Student: The target is a NUDIX domain-containing protein from a Saprospiraceae bacterium.

Target sequence: MKSSAGIILIRREGATLQILLGHMGGPFWTRKDQHAWTIPKGEFDLDNEIPEDAARREFLEETGMEIREELIALTPFTKNNKRHYFFFLEKNVDPDQLFSNSFELEWPPKSGKLSAFPEIDRFAWFDLSEAEEKLVKGQAPVFKLVLSHL

Starting minibinder: HLSEDERDPRREIERPMEQLRKIREKFQRESGGKGLPSPSIMRALEPVLELVGMSPEYVAQQLRSGVSFQEFLKELEEAFEKQMKVNEKYQ

The two are predicted to dock like this:
């Protein structure tokens, strides 16, 4: 069973809470919106890396921003045969200052061109009430967990 | 009762792949994987092309240049599989 770790940024806008999500990039996701947004996260080897370190590393790779603050660990959960280690932090960031690493794909097919696509092509803040329709379904347990810490 | 949202969290990224596989299989059955695709195959392909922002004219140009439709579909499927592998960490 694989392990993954990620960092959830939240911010408070008056009485509402917002969560930072990133839109998955590449030609098969660019035009999709529902369940096309992710918390920055990635897979890691639990034998060689602790979850918090993996979460910080993946956040840096996928946003270009290093998180140095103390993090709050959420209860790990299993979904889709994967163990998820999420951490969260209240921190306001400008989504337009975040830039993801890229992957390469020959695109269009048969073109001979290797095109680079960001793994996350844009970032946005969502009210928690809206985020469930945006977030990839495998990450849905995070909402209950974040709320339980507030 | 569990919500229908819990059935298959990969559905958003797997459905176009299933569509492509069905198109390739139909093309294999209609023509043995040779020649030009029928209008019904091209109509079935249009939603996938729209999803990825690829013009039908690009496909037509590849076919005119001698790329087989079967090979074009295999390359498109391979591109989708590679992207799914990249996005697997988010599932």
């Amino acid at each position: 069973m694989k392990s993954s770790a990620g960092i959830i940024l939240i911010r408070r806008e008056g009485a509402t809470l917002q969560i930072l999500l990133g839109h998955m990039g590449g030609p098969f996701w660019t035009r999709k919106d529902q369940h096309a947004w992710t918390i920055p996260k990635g897979e890691f080897d639990l034998d060689n890396e602790i979850p918090e370190d993996a979460a910080r590393r993946e956040f840096l790779e996928e946003t270009g921003m290093e998180i140095r603050e103390e993090l709050i660990a959420l209860t790990p959960f299993t979904k889709n045969n994967k163990r998820h280690y999420f951490f969260f932090l209240e921190k306001n960031v400008d989504p337009d200052q975040l830039f993801s690493n890229s992957f390469e794909l020959e695109w269009p097919p048969k073109s001979g061109k290797l095109s680079a696509f960001p793994e996350i092509d844009r970032f946005a803040w969502f009210d928690l009430s809206e985020a469930e329709e945006k977030l990839v379904k495998g990450q849905a347990p995070v909402f209950k967990l974040v709320l339980s810490h507030l | 009762h569990l919500s229908e949202d819990e059935r298959d969290p990969r559905r958003e990224i797997e459905r176009p792949m299933e569509q492509l596989r069905k198109i390739r299989e139909k093309f294999q059955r209609e023509s043995g994987g040779k020649g030009l695709p029928s209008p019904s195959i091209m109509r079935a392909l249009e939603p996938v092309l729209e999803l990825v922002g690829m013009s039908p004219e690009y496909v037509a140009q590849q076919l005119r240049s001698g790329v087989s439709f079967q090979e074009f579909l295999k390359e498109l499927e391979e591109a989708f599989e590679k992207q799914m592998k990249v996005n697997e960490k988010y599932q």

All structures and binding effects here are predicted by computation rather than measured.

What does the first trial, Glu12Leu + Val52Ile + Tyr58Lys, do?

Tutor: It is predicted to bind more weakly. In the binder's first helix, Leu12 rests against target Lys32, replacing a backbone hydrogen bond. In the second, Ile52 keeps valine's contacts with target Pro27, Phe28 and Trp107. In the third, Lys58 loses tyrosine's packing on target Pro108 and hydrogen bond to the Pro109 backbone. That loss may matter, but the mutations' effects cannot be separated. The starting design remains the template, the best so far.

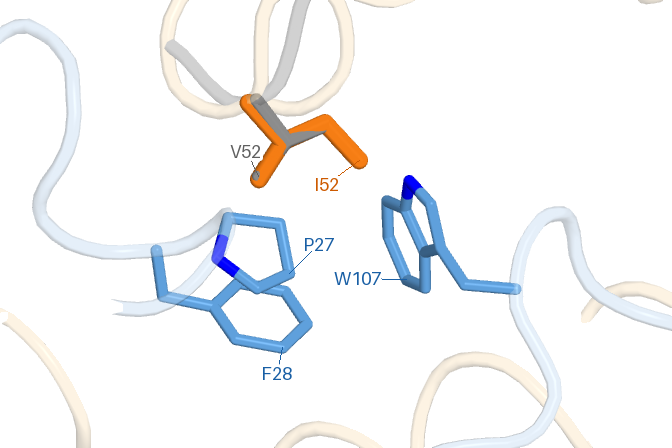
Val52Ile beside target Pro27, Phe28 and Trp107, with the old side chain gray, the new one orange and target residues blue. Here and below, any dashes link polar atoms that lie close in one sampled model; some don't hold up in repeat predictions, and the text doesn't count them.

Student: What about Ile13Val?

Tutor: Predicted binding is about the same, so the template stays. This first-helix residue still leans on target Trp29, suggesting that the extra carbon of isoleucine adds little.

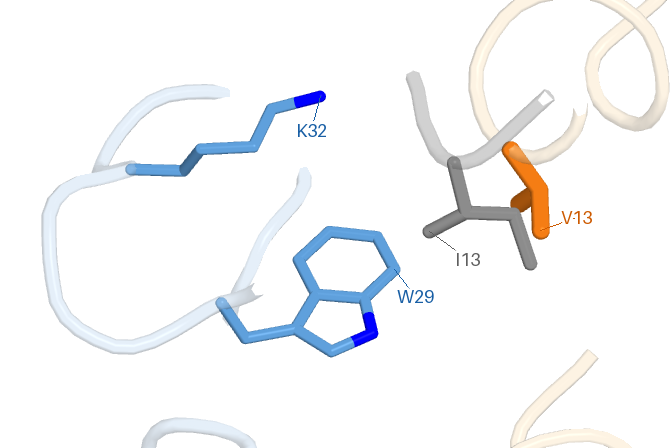
Ile13Val with target Trp29 and Lys32.

Student: And Ile13Tyr?

Tutor: Again there is no appreciable predicted change, and Ile13 stays. Tyrosine also lies against target Trp29, so the position seems to accept both small and large side chains with a hydrophobic surface.

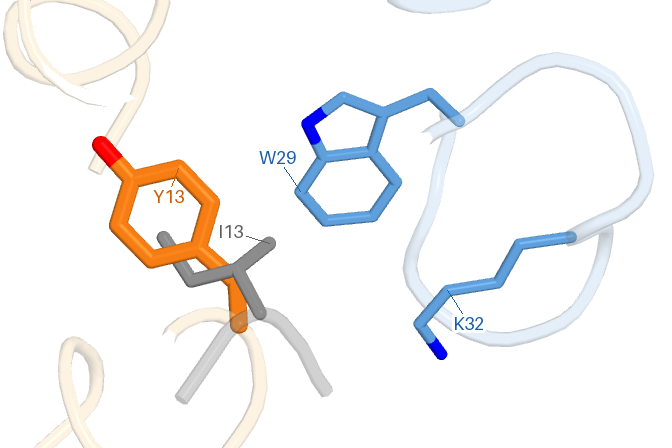
Ile13Tyr with target Trp29 and Lys32.

Student: How does Glu6Arg + Glu75Asp + Val86Ala fare?

Tutor: It is predicted to bind about as well as the template, which is retained. Binder position 6 has no lasting target contact either way. In the fourth helix, Asp75 escapes the like charge of target Glu106 and forms a salt bridge with target Lys110, while Ala86 keeps target Phe103 but loses Glu119. Gains and losses may cancel.

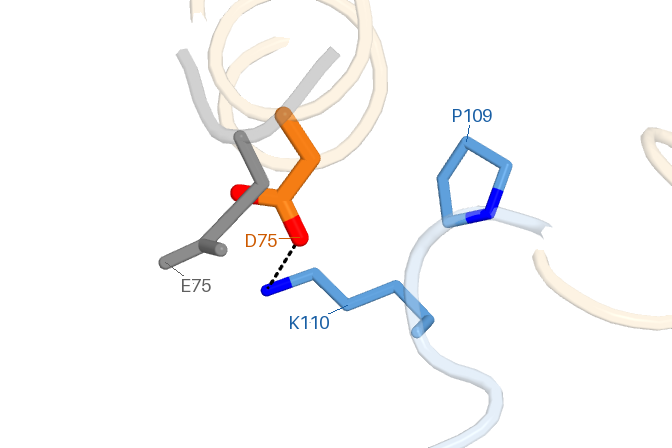
Glu75Asp with target Pro109 and Lys110.

Student: What happens with Leu76Ile?

Tutor: The design is predicted to bind much more weakly, and the mutation is dropped. Leu76, in the fourth helix, nestles against target Phe28, Trp107 and Pro109, whereas isoleucine reaches only the proline. Branching closer to the backbone probably gives it the wrong shape to meet the aromatic rings.

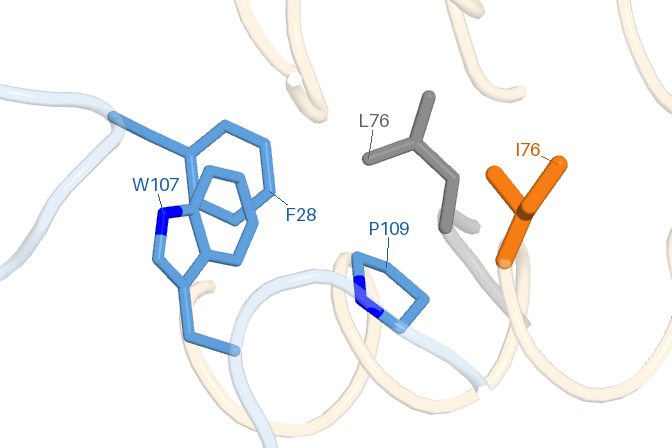
Leu76Ile with target Phe28, Trp107 and Pro109.

Student: And Gln62Tyr?

Tutor: This one is predicted to bind more weakly, so Gln62 stays. The third-helix glutamine only grazes target Pro109 and Lys110, while tyrosine settles against Lys110. The contacts do not explain the decline.

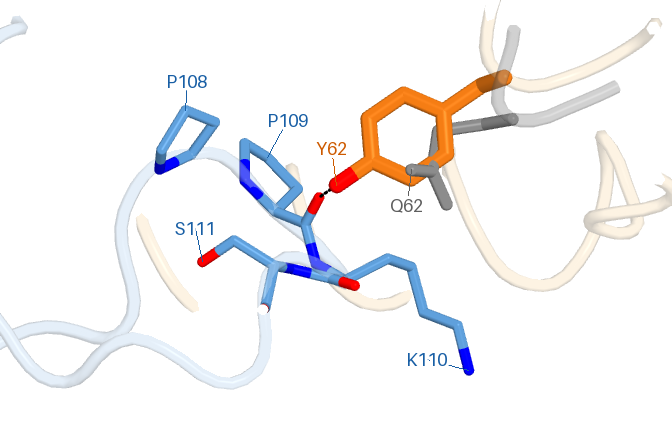
Gln62Tyr with target Pro108, Pro109, Lys110 and Ser111.

Student: What does Leu76Phe do?

Tutor: It is predicted to bind more tightly and becomes the template. Phenylalanine meets the same target residues as leucine: Phe28, Trp107 and Pro109. Its broad, flat ring probably fits their rings better. Taken with the isoleucine result, this suggests that shape matters here as well as hydrophobicity.

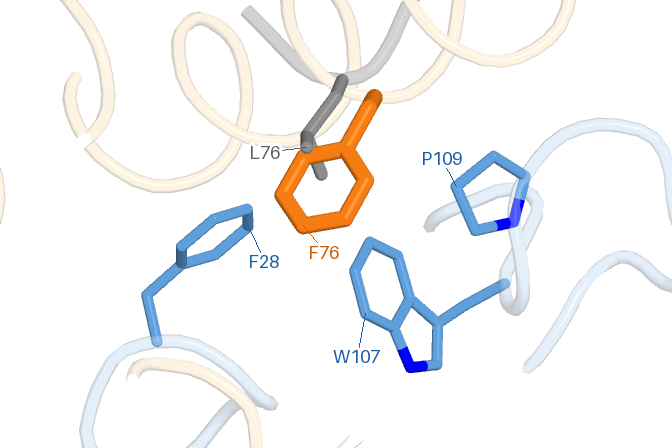
Leu76Phe with target Phe28, Trp107 and Pro109.

Student: What about Tyr90Phe?

Tutor: Predicted binding hardly changes, and Tyr90 stays. At the end of the fourth helix, either ring sits among target Met24, Thr38, Lys41, Glu62 and Ile120. Removing the hydroxyl costs hydrogen bonds to target Glu62 and Glu119, so those bonds appear to bring little net benefit, perhaps because water can serve the same groups.

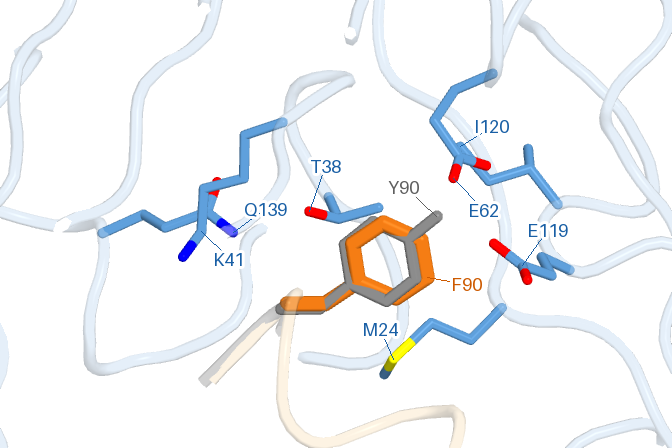
Tyr90Phe with target Met24, Thr38, Lys41, Glu62, Glu119, Ile120 and Gln139.

Student: And Leu51Glu + Lys85Glu + Tyr90Phe?

Tutor: The prediction is level with the template, so none is adopted. Binder position 51, in the second helix, trades packing on target Phe28 for a salt bridge with target Lys32, but binder Glu12 loses its own bridge to that lysine. Binder position 85 stays clear of the target, and Phe90 behaves as before.

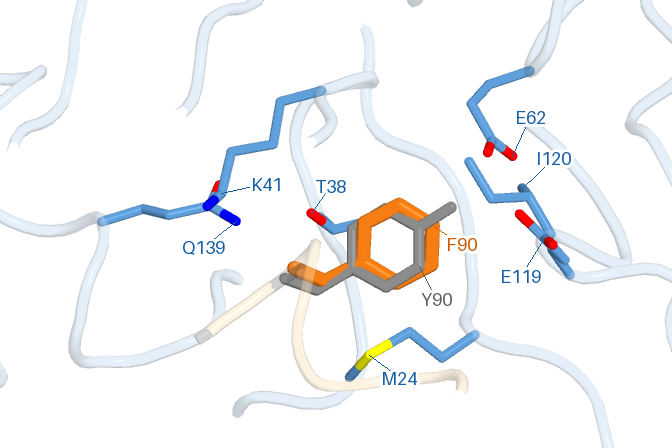
Tyr90Phe with target Met24, Thr38, Lys41, Glu62, Glu119, Ile120 and Gln139.

Student: How does Pro9Phe + Glu50Gly + Leu51Glu turn out?

Tutor: This design is predicted to bind more tightly, and all three mutations enter the template. In the first helix, Pro9 touches target Trp29 and His35, whereas Phe9 lies against a hydrophobic set: Met24, Trp29 and Val136. Gly50 keeps a backbone hydrogen bond to target Arg31 but gives up the salt bridge, and Glu51 leaves target Phe28 for only glancing contacts. The new packing at position 9 is a plausible cause, though it is not isolated.

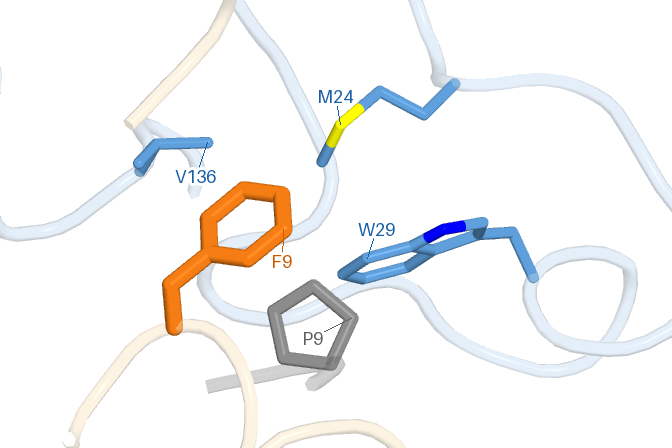
Pro9Phe with target Met24, Trp29 and Val136, the old binder superimposed on the new pose.

Student: What about Asp5Asn + Glu6Lys + Ala79Val?

Tutor: No real change in binding is predicted, and the template stands. Near the binder's start, Asn5 exchanges a salt bridge with target Lys79 for a hydrogen bond to target Asn80, while Lys6 makes no lasting contact. In the fourth helix, Val79 keeps target Leu105 and Trp107 but loses Phe28, so the added bulk brings no evident gain.

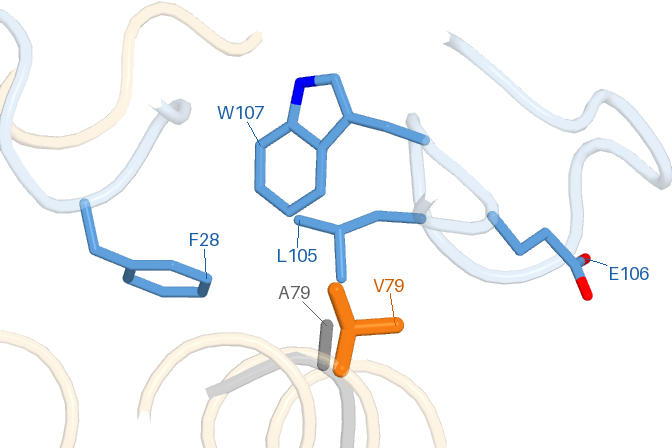
Ala79Val with target Phe28, Leu105, Glu106 and Trp107.

Student: And Glu51Lys + Gln83Val + Gln91Ile?

Tutor: Together they are predicted to bind far more weakly and are discarded. Binder position 51 remains marginal. In the fourth helix, Val83 touches target Phe28 and Phe103 but loses glutamine's contact with Trp29 and hydrogen bond to the Gly25 backbone. At the binder's tip, Ile91 loses backbone hydrogen bonds to target Lys41 and Lys82. Either set of losses could contribute.

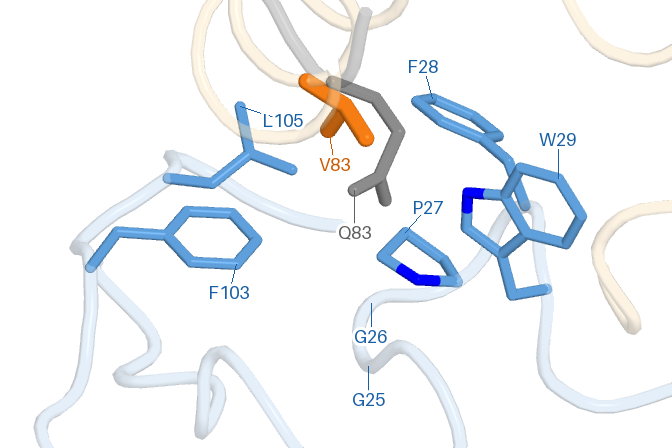
Gln83Val with target Gly25, Gly26, Pro27, Phe28, Trp29, Phe103 and Leu105.

Student: What comes of Glu6Asp + Gln62Arg + Lys89Tyr?

Tutor: The result is predicted to bind more weakly, leaving the template unchanged. Binder Asp6 has no stable contact, and Arg62 rests on target Lys110. Lys89, late in the fourth helix, forms salt bridges with target Glu58, Glu62 and Glu119, whereas tyrosine merely brushes target Glu43. Removing a positive charge from this acidic site is a likely cost, though Arg62 may share the blame.

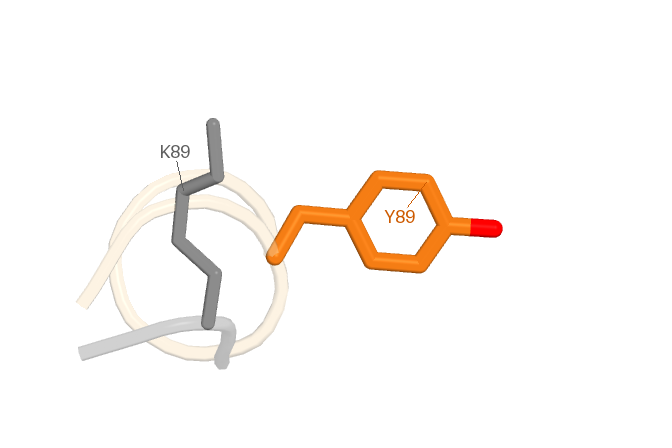
Lys89Tyr, with the old binder superimposed on the new pose and no target residue near enough to draw.

Student: And Tyr58Glu + Glu75Asp + Asn87Phe?

Tutor: This combination is predicted to bind more tightly and is carried forward as the template. In the fourth helix, Asn87 touches and hydrogen-bonds to target Trp29, while Phe87 spreads across Met24, Gly25, Trp29, Phe103 and Glu119. Binder Glu58 gives up tyrosine's hydrogen bonds to the backbone of target Pro109 and Ser111. Asp75 loses target Lys110 and stays near the like-charged Glu106. Since those two shed contacts, the ring on a largely hydrophobic surface is the likeliest contributor, though it is not tested alone.

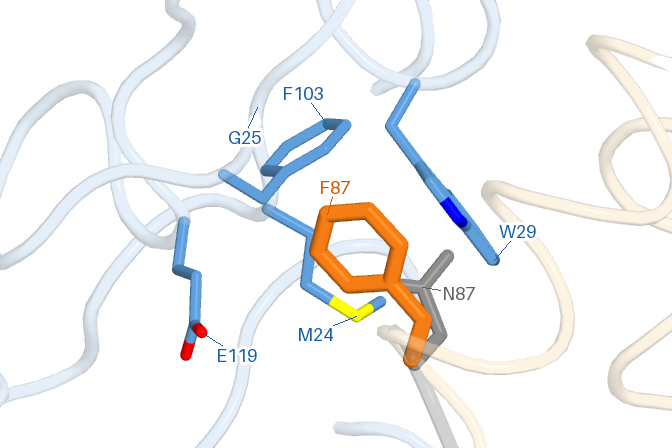
Asn87Phe with target Met24, Gly25, Trp29, Phe103 and Glu119.

Student: How about Val52Ile + Asp75Gly + Glu88Asn?

Tutor: It is predicted to bind much more weakly and is set aside. Ile52 keeps target Phe28 and Trp107 but loses Pro27. Gly75 removes the like charge near target Glu106, and Asn88 preserves a backbone hydrogen bond to target Lys82. Farther off, binder Phe9 loses target Met24 and Val136. Glycine may destabilize the fourth helix, but the contacts reveal no single cause.

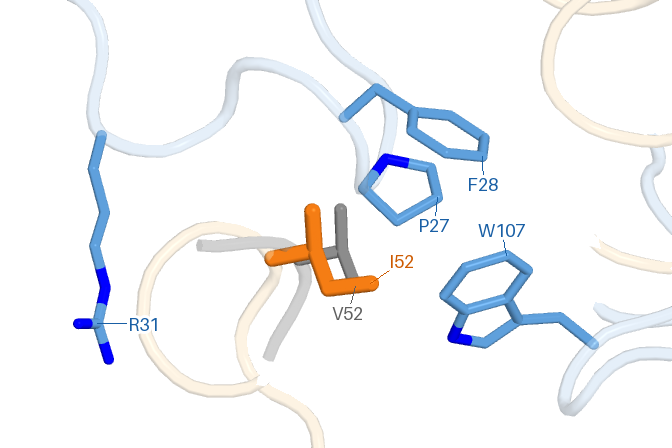
Val52Ile with target Pro27, Phe28, Arg31 and Trp107.

Student: What does Asp8Asn + Ile13Thr + Lys89Val do?

Tutor: This too is predicted to bind far more weakly, so the template holds. In the first helix, Asn8 loses the salt bridge to target Lys137, and the polar Thr13 loses target Phe28 and scarcely reaches Trp29. Val89 keeps its backbone hydrogen bond to target Lys41 but cannot form salt bridges with Glu62 and Glu119. Lost charge pairing and lost packing may both contribute.

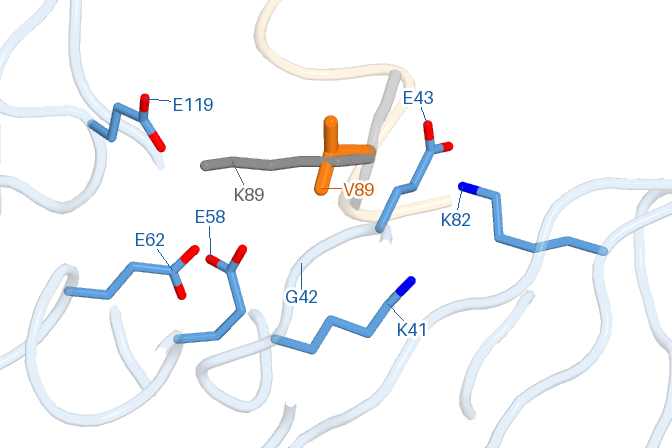
Lys89Val with target Lys41, Gly42, Glu43, Glu58, Glu62, Lys82 and Glu119.

Student: And Phe9Leu?

Tutor: Predicted binding is essentially unchanged, and Phe9 stays. Leucine reaches the same target residues, Met24, Trp29 and Val136, suggesting that a sizeable hydrophobic group suffices here, aromatic or not.

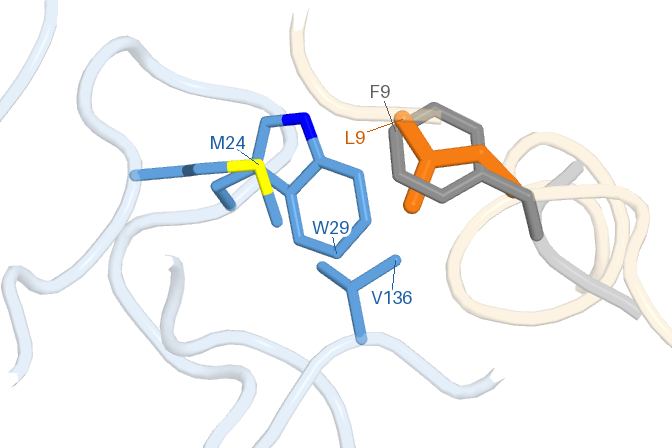
Phe9Leu with target Met24, Trp29 and Val136.

Student: Which design is best overall?

Tutor: The one carrying Pro9Phe + Glu50Gly + Leu51Glu + Tyr58Glu + Glu75Asp + Leu76Phe + Asn87Phe. It is predicted to bind much more tightly than the starting design, with a confidently modelled interface.

Final sequence: HLSEDERDFRREIERPMEQLRKIREKFQRESGGKGLPSPSIMRALEPVLGEVGMSPEEVAQQLRSGVSFQEFLKDFEEAFEKQMKVFEKYQ

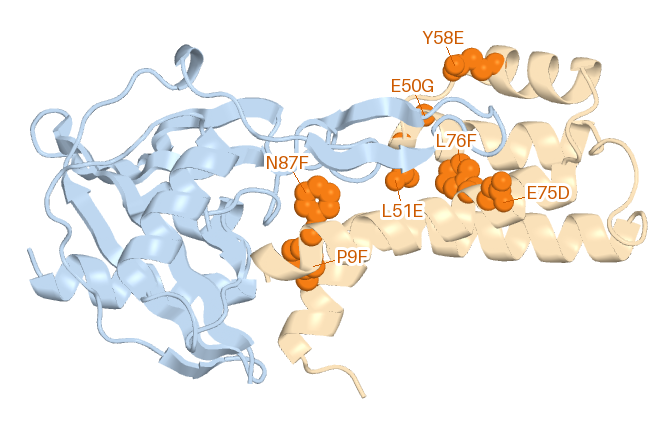
The final complex, with the target pale blue, the binder pale orange and side chains that differ from the start as orange spheres.

Student: What does this target want from a binder?

Tutor: The predictions favor well-shaped hydrophobic packing, mainly from the fourth helix with support from the first. The clearest case is binder Phe76 against target Phe28, Trp107 and Pro109. They also favor designs with Phe87 against target Met24, Trp29 and Phe103, and phenylalanine or leucine at position 9 against Met24, Trp29 and Val136, although both sites first change alongside other mutations. Position 90 accepts tyrosine or phenylalanine, and position 13 accepts isoleucine, valine or tyrosine.

Among polar residues, the predictions favor keeping binder Lys89 by target Glu62 and Glu119, Asp8 by target Lys137, and Gln83 and Gln91, though this evidence comes only from combined mutations.

They argue against isoleucine at binder position 76 and tyrosine at 62, and less certainly against isoleucine at 52, glycine at 75 and uncharged residues at 89.